# Side-chain preferences at the interface between a minibinder and a DUF501 protein

The target is a DUF501 domain-containing protein from Hydrogenothermaceae, and the sequence shown may represent a single domain of it.

Target sequence: MIYDLGYIIYSRVNKQKQPNPTRYWLYDKKLDRLISKLEEKGEIKKISQIITEDEKIFNQMLNLHKKDIENRKRFVAENPDLPEVFKKALLDETVGIGGIKNYWEKPFKVKCLHLWTAYHLANKEFENFIGEYVLEKIKNLKD

The site spans several strands and their adjoining loops, with helices on either side. It is addressed by a two-helix minibinder of 66 residues.

Starting binder sequence: GSKKEMDREYDKFQAEEHNKAERKVEELKKQGLSKTEVNFRAADIRLDAMEKISDKYDELERRYSQ

Computed backbone of the complex, before any changes:
Amino acid sequence: MIYDLGYIIYSRVNKQKQPNPTRYWLYDKKLDRLISKLEEKGEIKKISQIITEDEKIFNQMLNLHKKDIENRKRFVAENPDLPEVFKKALLDETVGIGGIKNYWEKPFKVKCLHLWTAYHLANKEFENFIGEYVLEKIKNLKD
Amino acid sequence: GSKKEMDREYDKFQAEEHNKAERKVEELKKQGLSKTEVNFRAADIRLDAMEKISDKYDELERRYSQ
Repeated sequence: MIYDLGYIIYSRVNKQKQPNPTRYWLYDKKLDRLISKLEEKGEIKKISQIITEDEKIFNQMLNLHKKDIENRKRFVAENPDLPEVFKKALLDETVGIGGIKNYWEKPFKVKCLHLWTAYHLANKEFENFIGEYVLEKIKNLKD
Repeated sequence: GSKKEMDREYDKFQAEEHNKAERKVEELKKQGLSKTEVNFRAADIRLDAMEKISDKYDELERRYSQ
């Protein structure tokens, strides 16, 4: 299941709602476990190297960060009652998908495979190289 | 098999909880709340569903591992 949390999360530590740069959440324990097996095999580093070394793929992934930044701007505009702490965090253009800071730097910052798989499945405009790679690999792990 | 039965039970529970959560969100939209307040409360509803689904998986794993 993919959940759209709308850039909002509840902080149990602070007992209040906080801005969240991760909009789409994969929450399926079966799929989560399969993705974690790929991470244990070192696939994050391999994927980062592939993206870093292929300028076309790197630029496609970079554009997804930029699209999410534009979506955050739209969310702020559509929600004028947002606290200032939300506006400050969500309008920070140095932060991309999943809270990845300085997303334009090399090597490409993957963070986790769950993040990109969630975005890939949630919205056609966020279909991406990492999500395609993960879902293809998972077909082989179900054996 | 127990694994196939576990998967079927989990998938059913997950779909039911997701649908309940989304119906609650749709009811929120009818209450005259601001768009921001709807989004805040919808996030709570969806996070509660996610927690229930996680707890159910853990319950099923314990039951089907015996």

On the target, Tyr3, Trp25 and Tyr27 form an aromatic patch near Met1 and Leu5, while Ile8, Ile9, Tyr10 and Lys17 offer further strand surface. One flank carries the basic helical residues Lys29, Lys30 and Arg33. The other carries Phe75, Glu78 and a loop containing Asn79, Asp81 and Leu82.

All structures and binding effects described here come from computation rather than measurement. Each variant is made from the best design so far and compared with it, and every mutation is in the binder.

## The aromatic patch and neighbouring surfaces

The first variant combines glutamine 14 to methionine, in the first helix, with leucine 47 to methionine, in the second. Gln14 lies against the target's Met1, and Leu47 against its Leu5. The variant is predicted to be affinity-enhancing, and both mutations are carried forward. Met14 rests on the target's Tyr27 and Asp28, while Met47 keeps Leu5 and adds Ile9. Flexible nonpolar chains plausibly fit these surfaces well, although neither mutation can be credited separately.

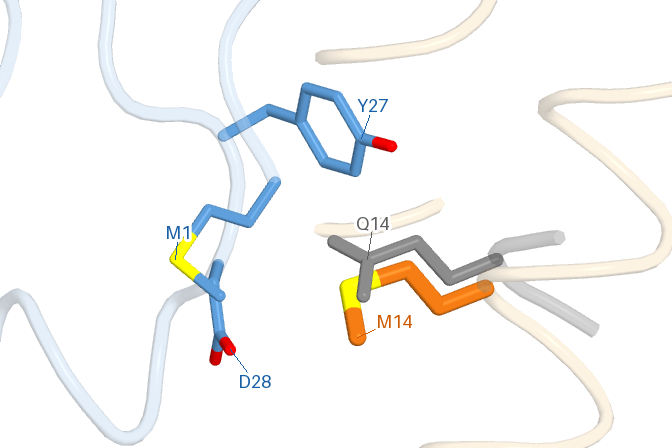
Glutamine 14 to methionine beside the target's Met1, Tyr27 and Asp28, with the old side chain gray, the new one orange and target residues blue. These views use one predicted model apiece and draw its polar contacts as dashes; the text goes by what most predictions agree on, which may be fewer bonds.

Aspartate 7 to glutamate lengthens an acidic residue of the first helix that touches the target's Lys30. For this mutation, predicted binding is steady, and the design is left as it was. Glu7 makes the same contact with the same charge, which probably explains the indifference.

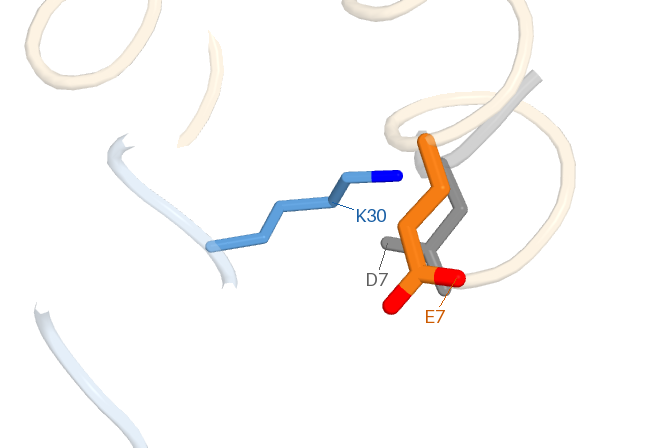
Aspartate 7 to glutamate beside the target's Lys30.

Arginine 46 to glutamate reverses a charge in the second helix, where Arg46 leans on the target's Tyr3 and hydrogen-bonds to the backbone of its Asp4. With this mutation, recognition of the target is expected to deteriorate, so arginine stays. Glu46 touches Tyr3 and Leu5 but loses the hydrogen bond. A carboxylate may be poorly accommodated against nonpolar groups and near the acidic Asp4.

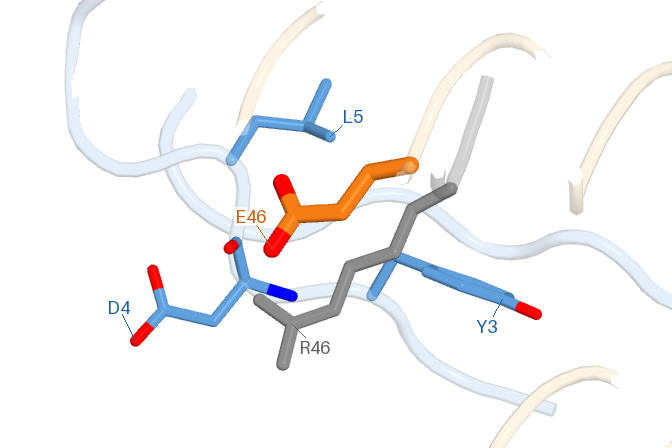
Arginine 46 to glutamate with the target's Tyr3, Asp4 and Leu5.

Methionine 50 to tryptophan enlarges a second-helix residue that nestles among the target's Tyr3, Trp25 and Tyr27. It yields a binder predicted to grip less firmly than the best design so far, and is discarded. Trp50 retains only Tyr27, suggesting that a rigid indole cannot settle into the space a pliable methionine occupies.

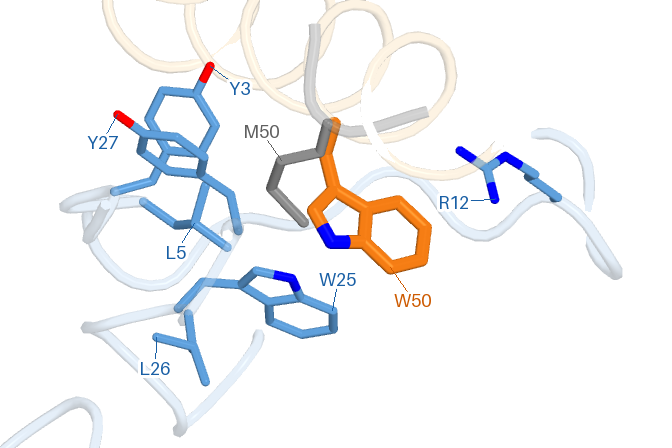
Methionine 50 to tryptophan among target residues including Tyr3, Trp25 and Tyr27.

Aspartate 7 to leucine is next paired with arginine 46 to leucine, replacing the residue beside the target's Lys30 and the one that engages its Tyr3 and Asp4 backbone. The pair renders the modelled binder no more or less sticky, and is not adopted. Leu7 still touches Lys30, and Leu46 contacts Tyr3 and Leu5 without the hydrogen bond. Unless the mutations offset each other, that bond is dispensable, and the earlier glutamate at position 46 more likely suffers from its charge.

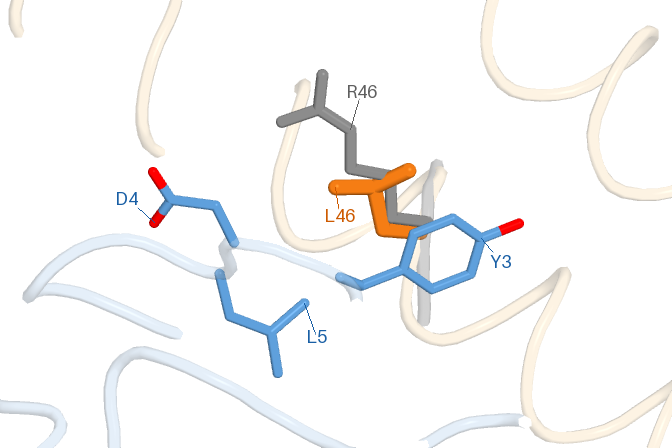
Arginine 46 to leucine with the target's Tyr3, Asp4 and Leu5.

Phenylalanine 40 to asparagine, in the second helix, replaces a ring lying against the target's Ile8 and Lys17. The change sharply decreases predicted affinity and is rejected. No reliable bound arrangement emerges, so new contacts cannot be described. A small polar amide presumably fails to replace the ring's broad nonpolar surface.

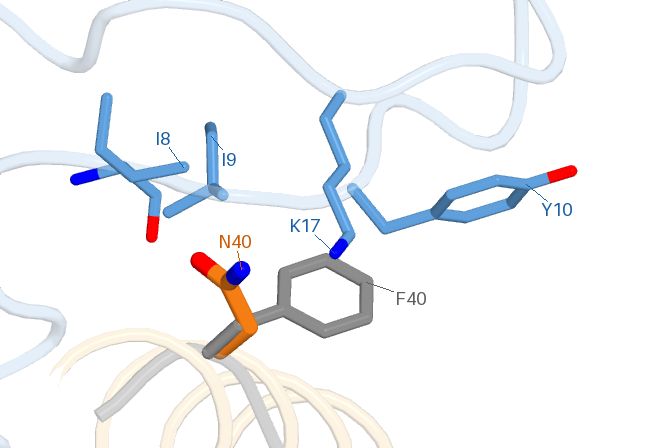
Phenylalanine 40 to asparagine near the target's Ile8, Ile9, Tyr10 and Lys17.

Methionine 14 to tyrosine alters the residue resting on the target's Tyr27 and Asp28. This variant is predicted to be strongly affinity-lowering, and methionine is retained. Tyr14 keeps both neighbours, also touches Met1, and hydrogen-bonds to Tyr27 and the Met1 backbone. These contacts do not explain the loss, and they show that additional interactions need not mean a better design.

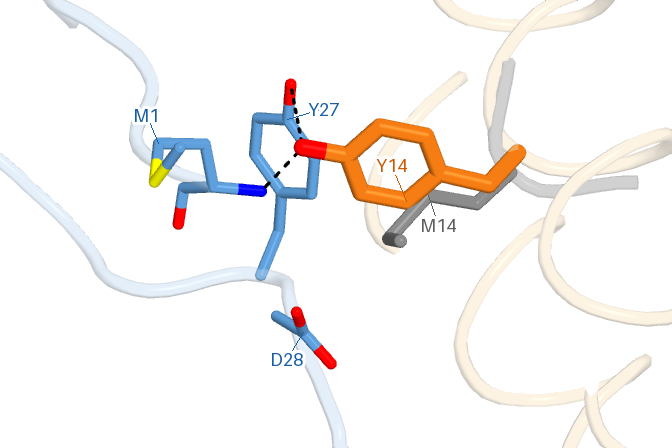
Methionine 14 to tyrosine with the target's Met1, Tyr27 and Asp28.

## The two flanks and the strands between them

Lysine 35 to asparagine lies at the start of the second helix, where Lys35 now only grazes the target's Glu78 and Asn79. For this mutation, computed binding is higher, and the variant becomes the best design so far. Asn35 hydrogen-bonds to the backbone of Glu78, and a short amide may hold that position more readily than a long, mobile lysine. Contacts also shift elsewhere: the binder's Tyr10 gains a hydrogen bond to the target's Tyr27 backbone, while its Arg46 loses the one to Asp4.

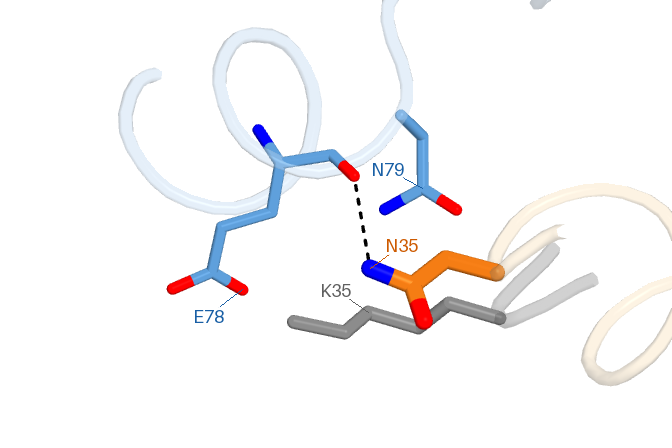
Lysine 35 to asparagine beside the target's Glu78 and Asn79.

One helical turn along, asparagine 39 to proline replaces a residue that touches the target's Phe75 and hydrogen-bonds to its Asn79. Should this mutation be made, recognition is predicted to deteriorate, so it is set aside. Pro39 merely brushes Leu5 and Phe75, and the binder's Asn35 also loses its bond to Glu78. Proline offers no hydrogen-bond donor and may distort the helix here.

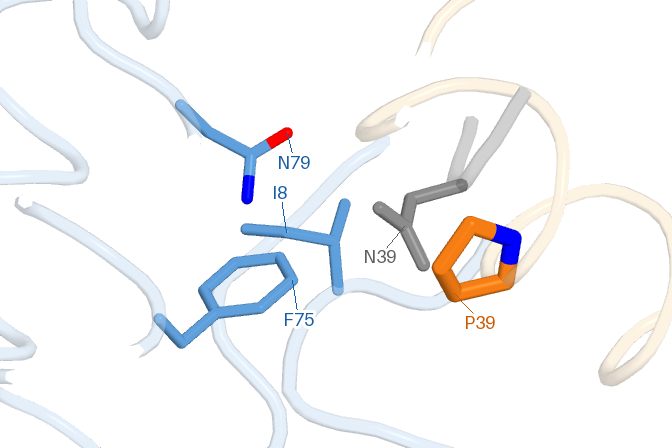
Asparagine 39 to proline with the target's Ile8, Phe75 and Asn79.

Aspartate 58 to glutamine neutralises a residue late in the second helix that forms a salt bridge with the target's Lys29. The resulting binder is expected to hold the target less firmly and is not kept. Gln58 finds no persistent partner, consistent with a negative charge being useful beside this basic flank.

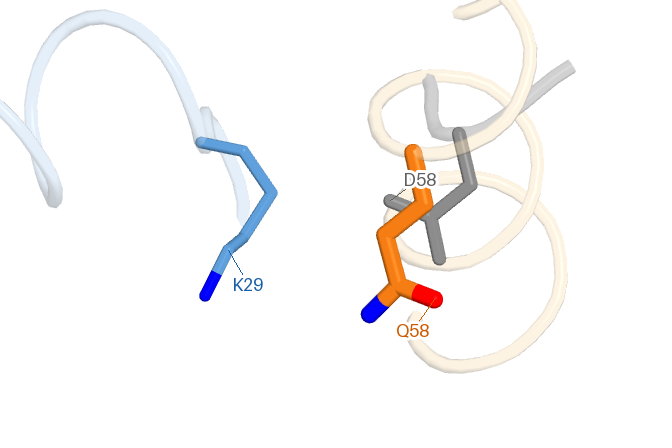
Aspartate 58 to glutamine near the target's Lys29.

Methionine 14 to aspartate is combined with threonine 36 to methionine. Met14 contacts the target's Tyr27 and Asp28, while Thr36, early in the second helix, touches Asp81 and Leu82 and bonds to Asn79 through both backbone and side chain. Together the mutations make the modelled binder much less sticky, and both are dropped. Asp14 only skims Met1 and Tyr3, and Met36 keeps its packing and backbone bond but loses the side-chain bond. Either an acid near Asp28 or the missing hydroxyl could be responsible.

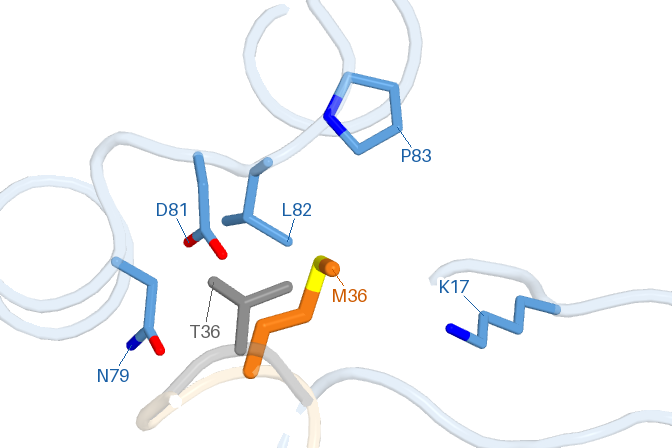
Threonine 36 to methionine among target residues including Asn79, Asp81 and Leu82.

Aspartate 44 to proline, within the second helix, replaces a residue that forms a salt bridge with the target's Lys17. The change increases predicted affinity and is carried forward. Pro44 sits against the target's Tyr10 and Lys17; meanwhile the binder's Ala43 reaches that same tyrosine, and its Phe40 reaches Leu82. Although proline usually disrupts helices, its compact ring and perhaps a local adjustment of the backbone appear to suit this surface.

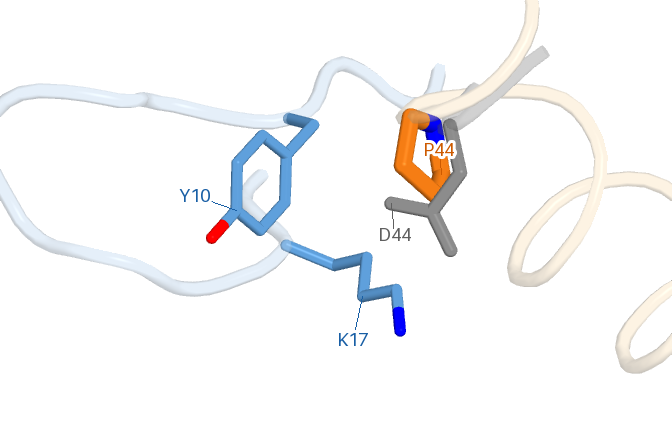
Aspartate 44 to proline against the target's Tyr10 and Lys17.

Threonine 36 to leucine is then tested alone. Thr36 at this stage hydrogen-bonds to the target's Asn79 and Asp81, and touches Asp81 and Leu82. The variant is computed to be strongly affinity-lowering, so threonine remains. Leu36 preserves the packing and the backbone bond to Asn79, but both side-chain bonds disappear, as does the bond from the binder's Ser34 to Asp81. The loop seems to need a small hydroxyl-bearing partner, which also fits the earlier variant containing Met36.

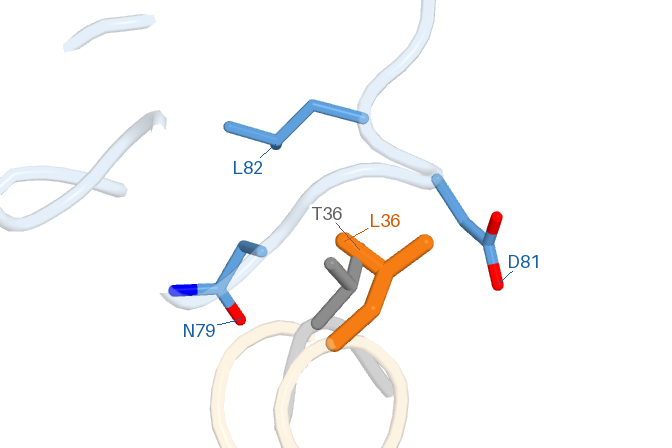
Threonine 36 to leucine with the target's Asn79, Asp81 and Leu82.

## Paired positions and the edges of the interface

Asparagine 35 to aspartate is paired with methionine 47 to isoleucine. Asn35 bonds to the target's Glu78 backbone, and Met47 lies against its Ile9 and Arg12. For this pair, predicted binding is far lower, and neither mutation is retained. Asp35 has no lasting contact, and Ile47 scarcely reaches Leu5 and Arg12. Aspartate cannot donate the amide's hydrogen bond and isoleucine has less reach than methionine, but their contributions cannot be separated.

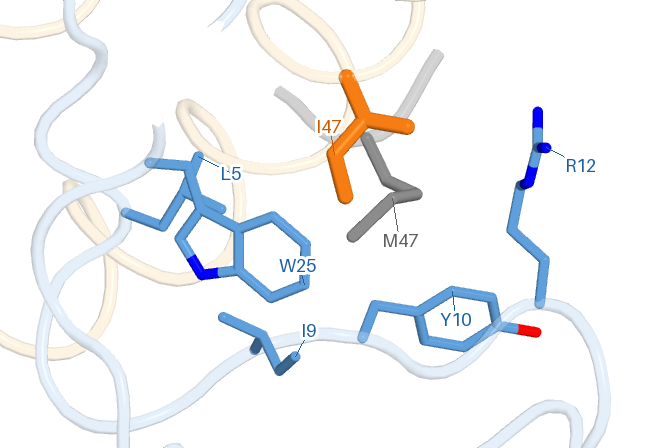
Methionine 47 to isoleucine among target residues including Leu5, Ile9 and Arg12.

Alanine 43 to glycine accompanies tyrosine 57 to arginine, both in the second helix. Ala43 fits against the target's Ile8, Ile9 and Tyr10, and Tyr57 lies along its Lys29, Lys30 and Arg33. With these mutations, recognition is expected to deteriorate severely, and the variant is discarded. Gly43 makes only marginal contact with the target's Tyr10, while Arg57 keeps both lysines but brings positive charge close to Arg33. Lost packing, a looser helix and charge repulsion could all contribute.

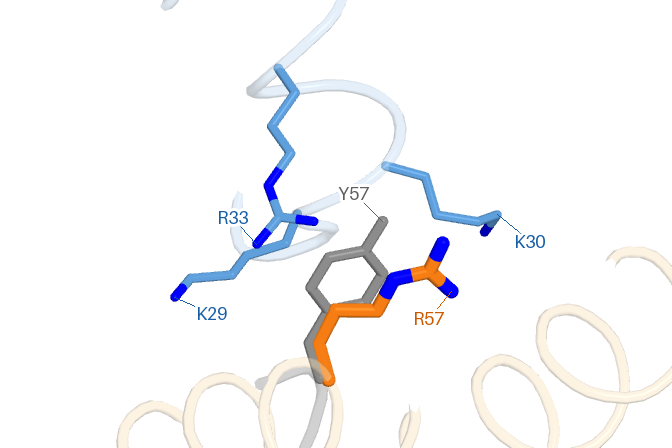
Tyrosine 57 to arginine with the target's Lys29, Lys30 and Arg33.

Asparagine 35 to glutamate is combined with phenylalanine 40 to lysine. Asn35 holds the target's Glu78 backbone, and Phe40 now contacts its Ile8, Lys17, Leu82, Pro83 and Phe86. The pair yields a binder predicted to grip far less firmly, and is rejected. Glu35 has no stable partner, and Lys40 is left just grazing Lys17. Each new charge matches that of a nearby target residue, and losing the ring was already costly on its own, though blame here cannot be apportioned.

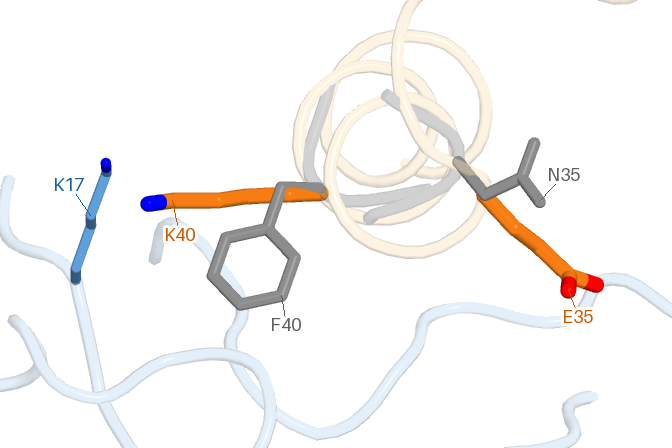
Phenylalanine 40 to lysine and asparagine 35 to glutamate, with the target's Lys17 drawn and the old binder overlaid on the new pose.

Alanine 15 to threonine changes a first-helix residue in faint contact with the target's Met1. It leaves the modelled binder about as sticky as before, and alanine is kept. Thr15 makes no consistent contact, so the position probably lies outside the working interface.

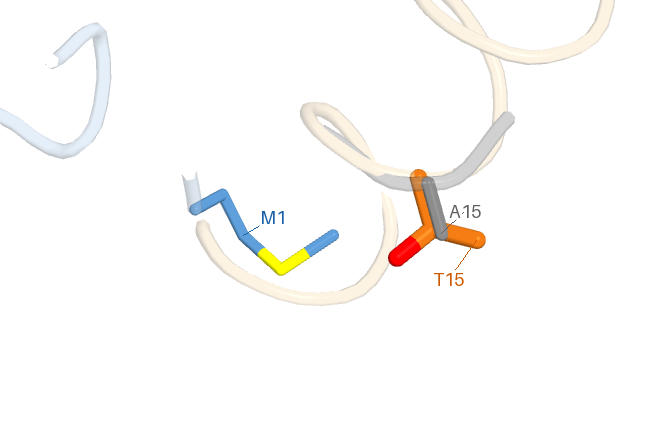
Alanine 15 to threonine near the target's Met1.

Histidine 18 to tyrosine, in the first helix, is paired with tyrosine 57 to glutamate. His18 rests on the target's Tyr3 and Tyr27, and Tyr57 on its Lys29, Lys30 and Arg33. The combination decreases predicted affinity and is not adopted. Tyr18 touches only Met1 and Glu57 only Lys29, while the binder's Asp11 loses its salt bridge to Lys30. Complementary charge may not replace the ring's packing, although the change at position 18 could equally account for the result.

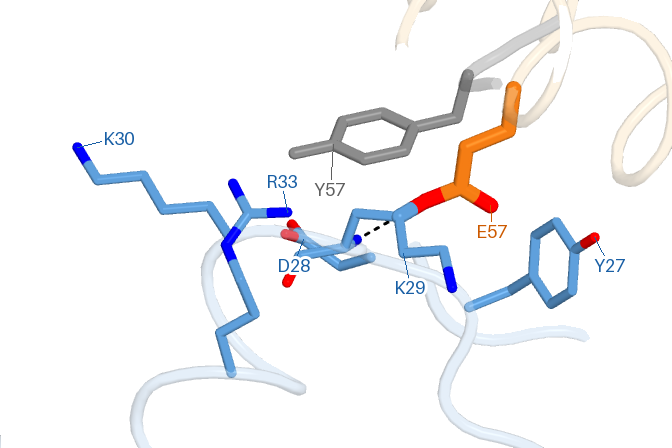
Tyrosine 57 to glutamate near target residues including Lys29, Lys30 and Arg33.

## The assembled interface

The best design overall carries glutamine 14 to methionine, lysine 35 to asparagine, aspartate 44 to proline and leucine 47 to methionine. It is predicted to bind far better than the starting design, and its interface is modelled with confidence.

Final binder sequence: GSKKEMDREYDKFMAEEHNKAERKVEELKKQGLSNTEVNFRAAPIRMDAMEKISDKYDELERRYSQ

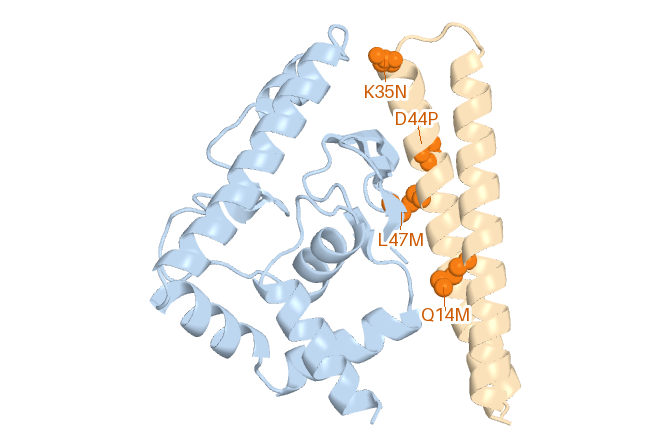
The final complex, with the target pale blue, the binder pale orange and side chains that differ from the start shown as orange spheres.

The predictions favor a nonpolar centre on the binder's second helix. Phe40 supplies a broad ring between the target's strands and its Leu82 loop, Ala43 and Pro44 fit compactly against the target's Tyr10, and the flexible Met50 occupies the aromatic patch. Methionines at positions 14 and 47 are favored as a pair, covering the target's Asp28 and Ile9 respectively.

On one flank, the predictions favor short polar side chains: the binder's Asn35, Thr36 and Asn39 hydrogen-bond to the target's Glu78 backbone, Asn79 and Asp81. On the basic flank they favor an acid at position 58, although its salt bridge is not always present. The binder's Asp11 and Glu61 pair with Lys30 and Arg33, and the support for keeping Tyr57 comes only from combined mutations. Binder positions 7 and 15 appear tolerant of the changes tried.

The clearest things to avoid are polar replacements for Phe40, larger nonpolar residues at position 36, bulky aromatics at positions 14 and 50, proline at position 39 and an acid at position 46. Acids at positions 14 and 35, isoleucine at 47, glycine at 43 and arginine at 57 are also suspect, though none is tested alone.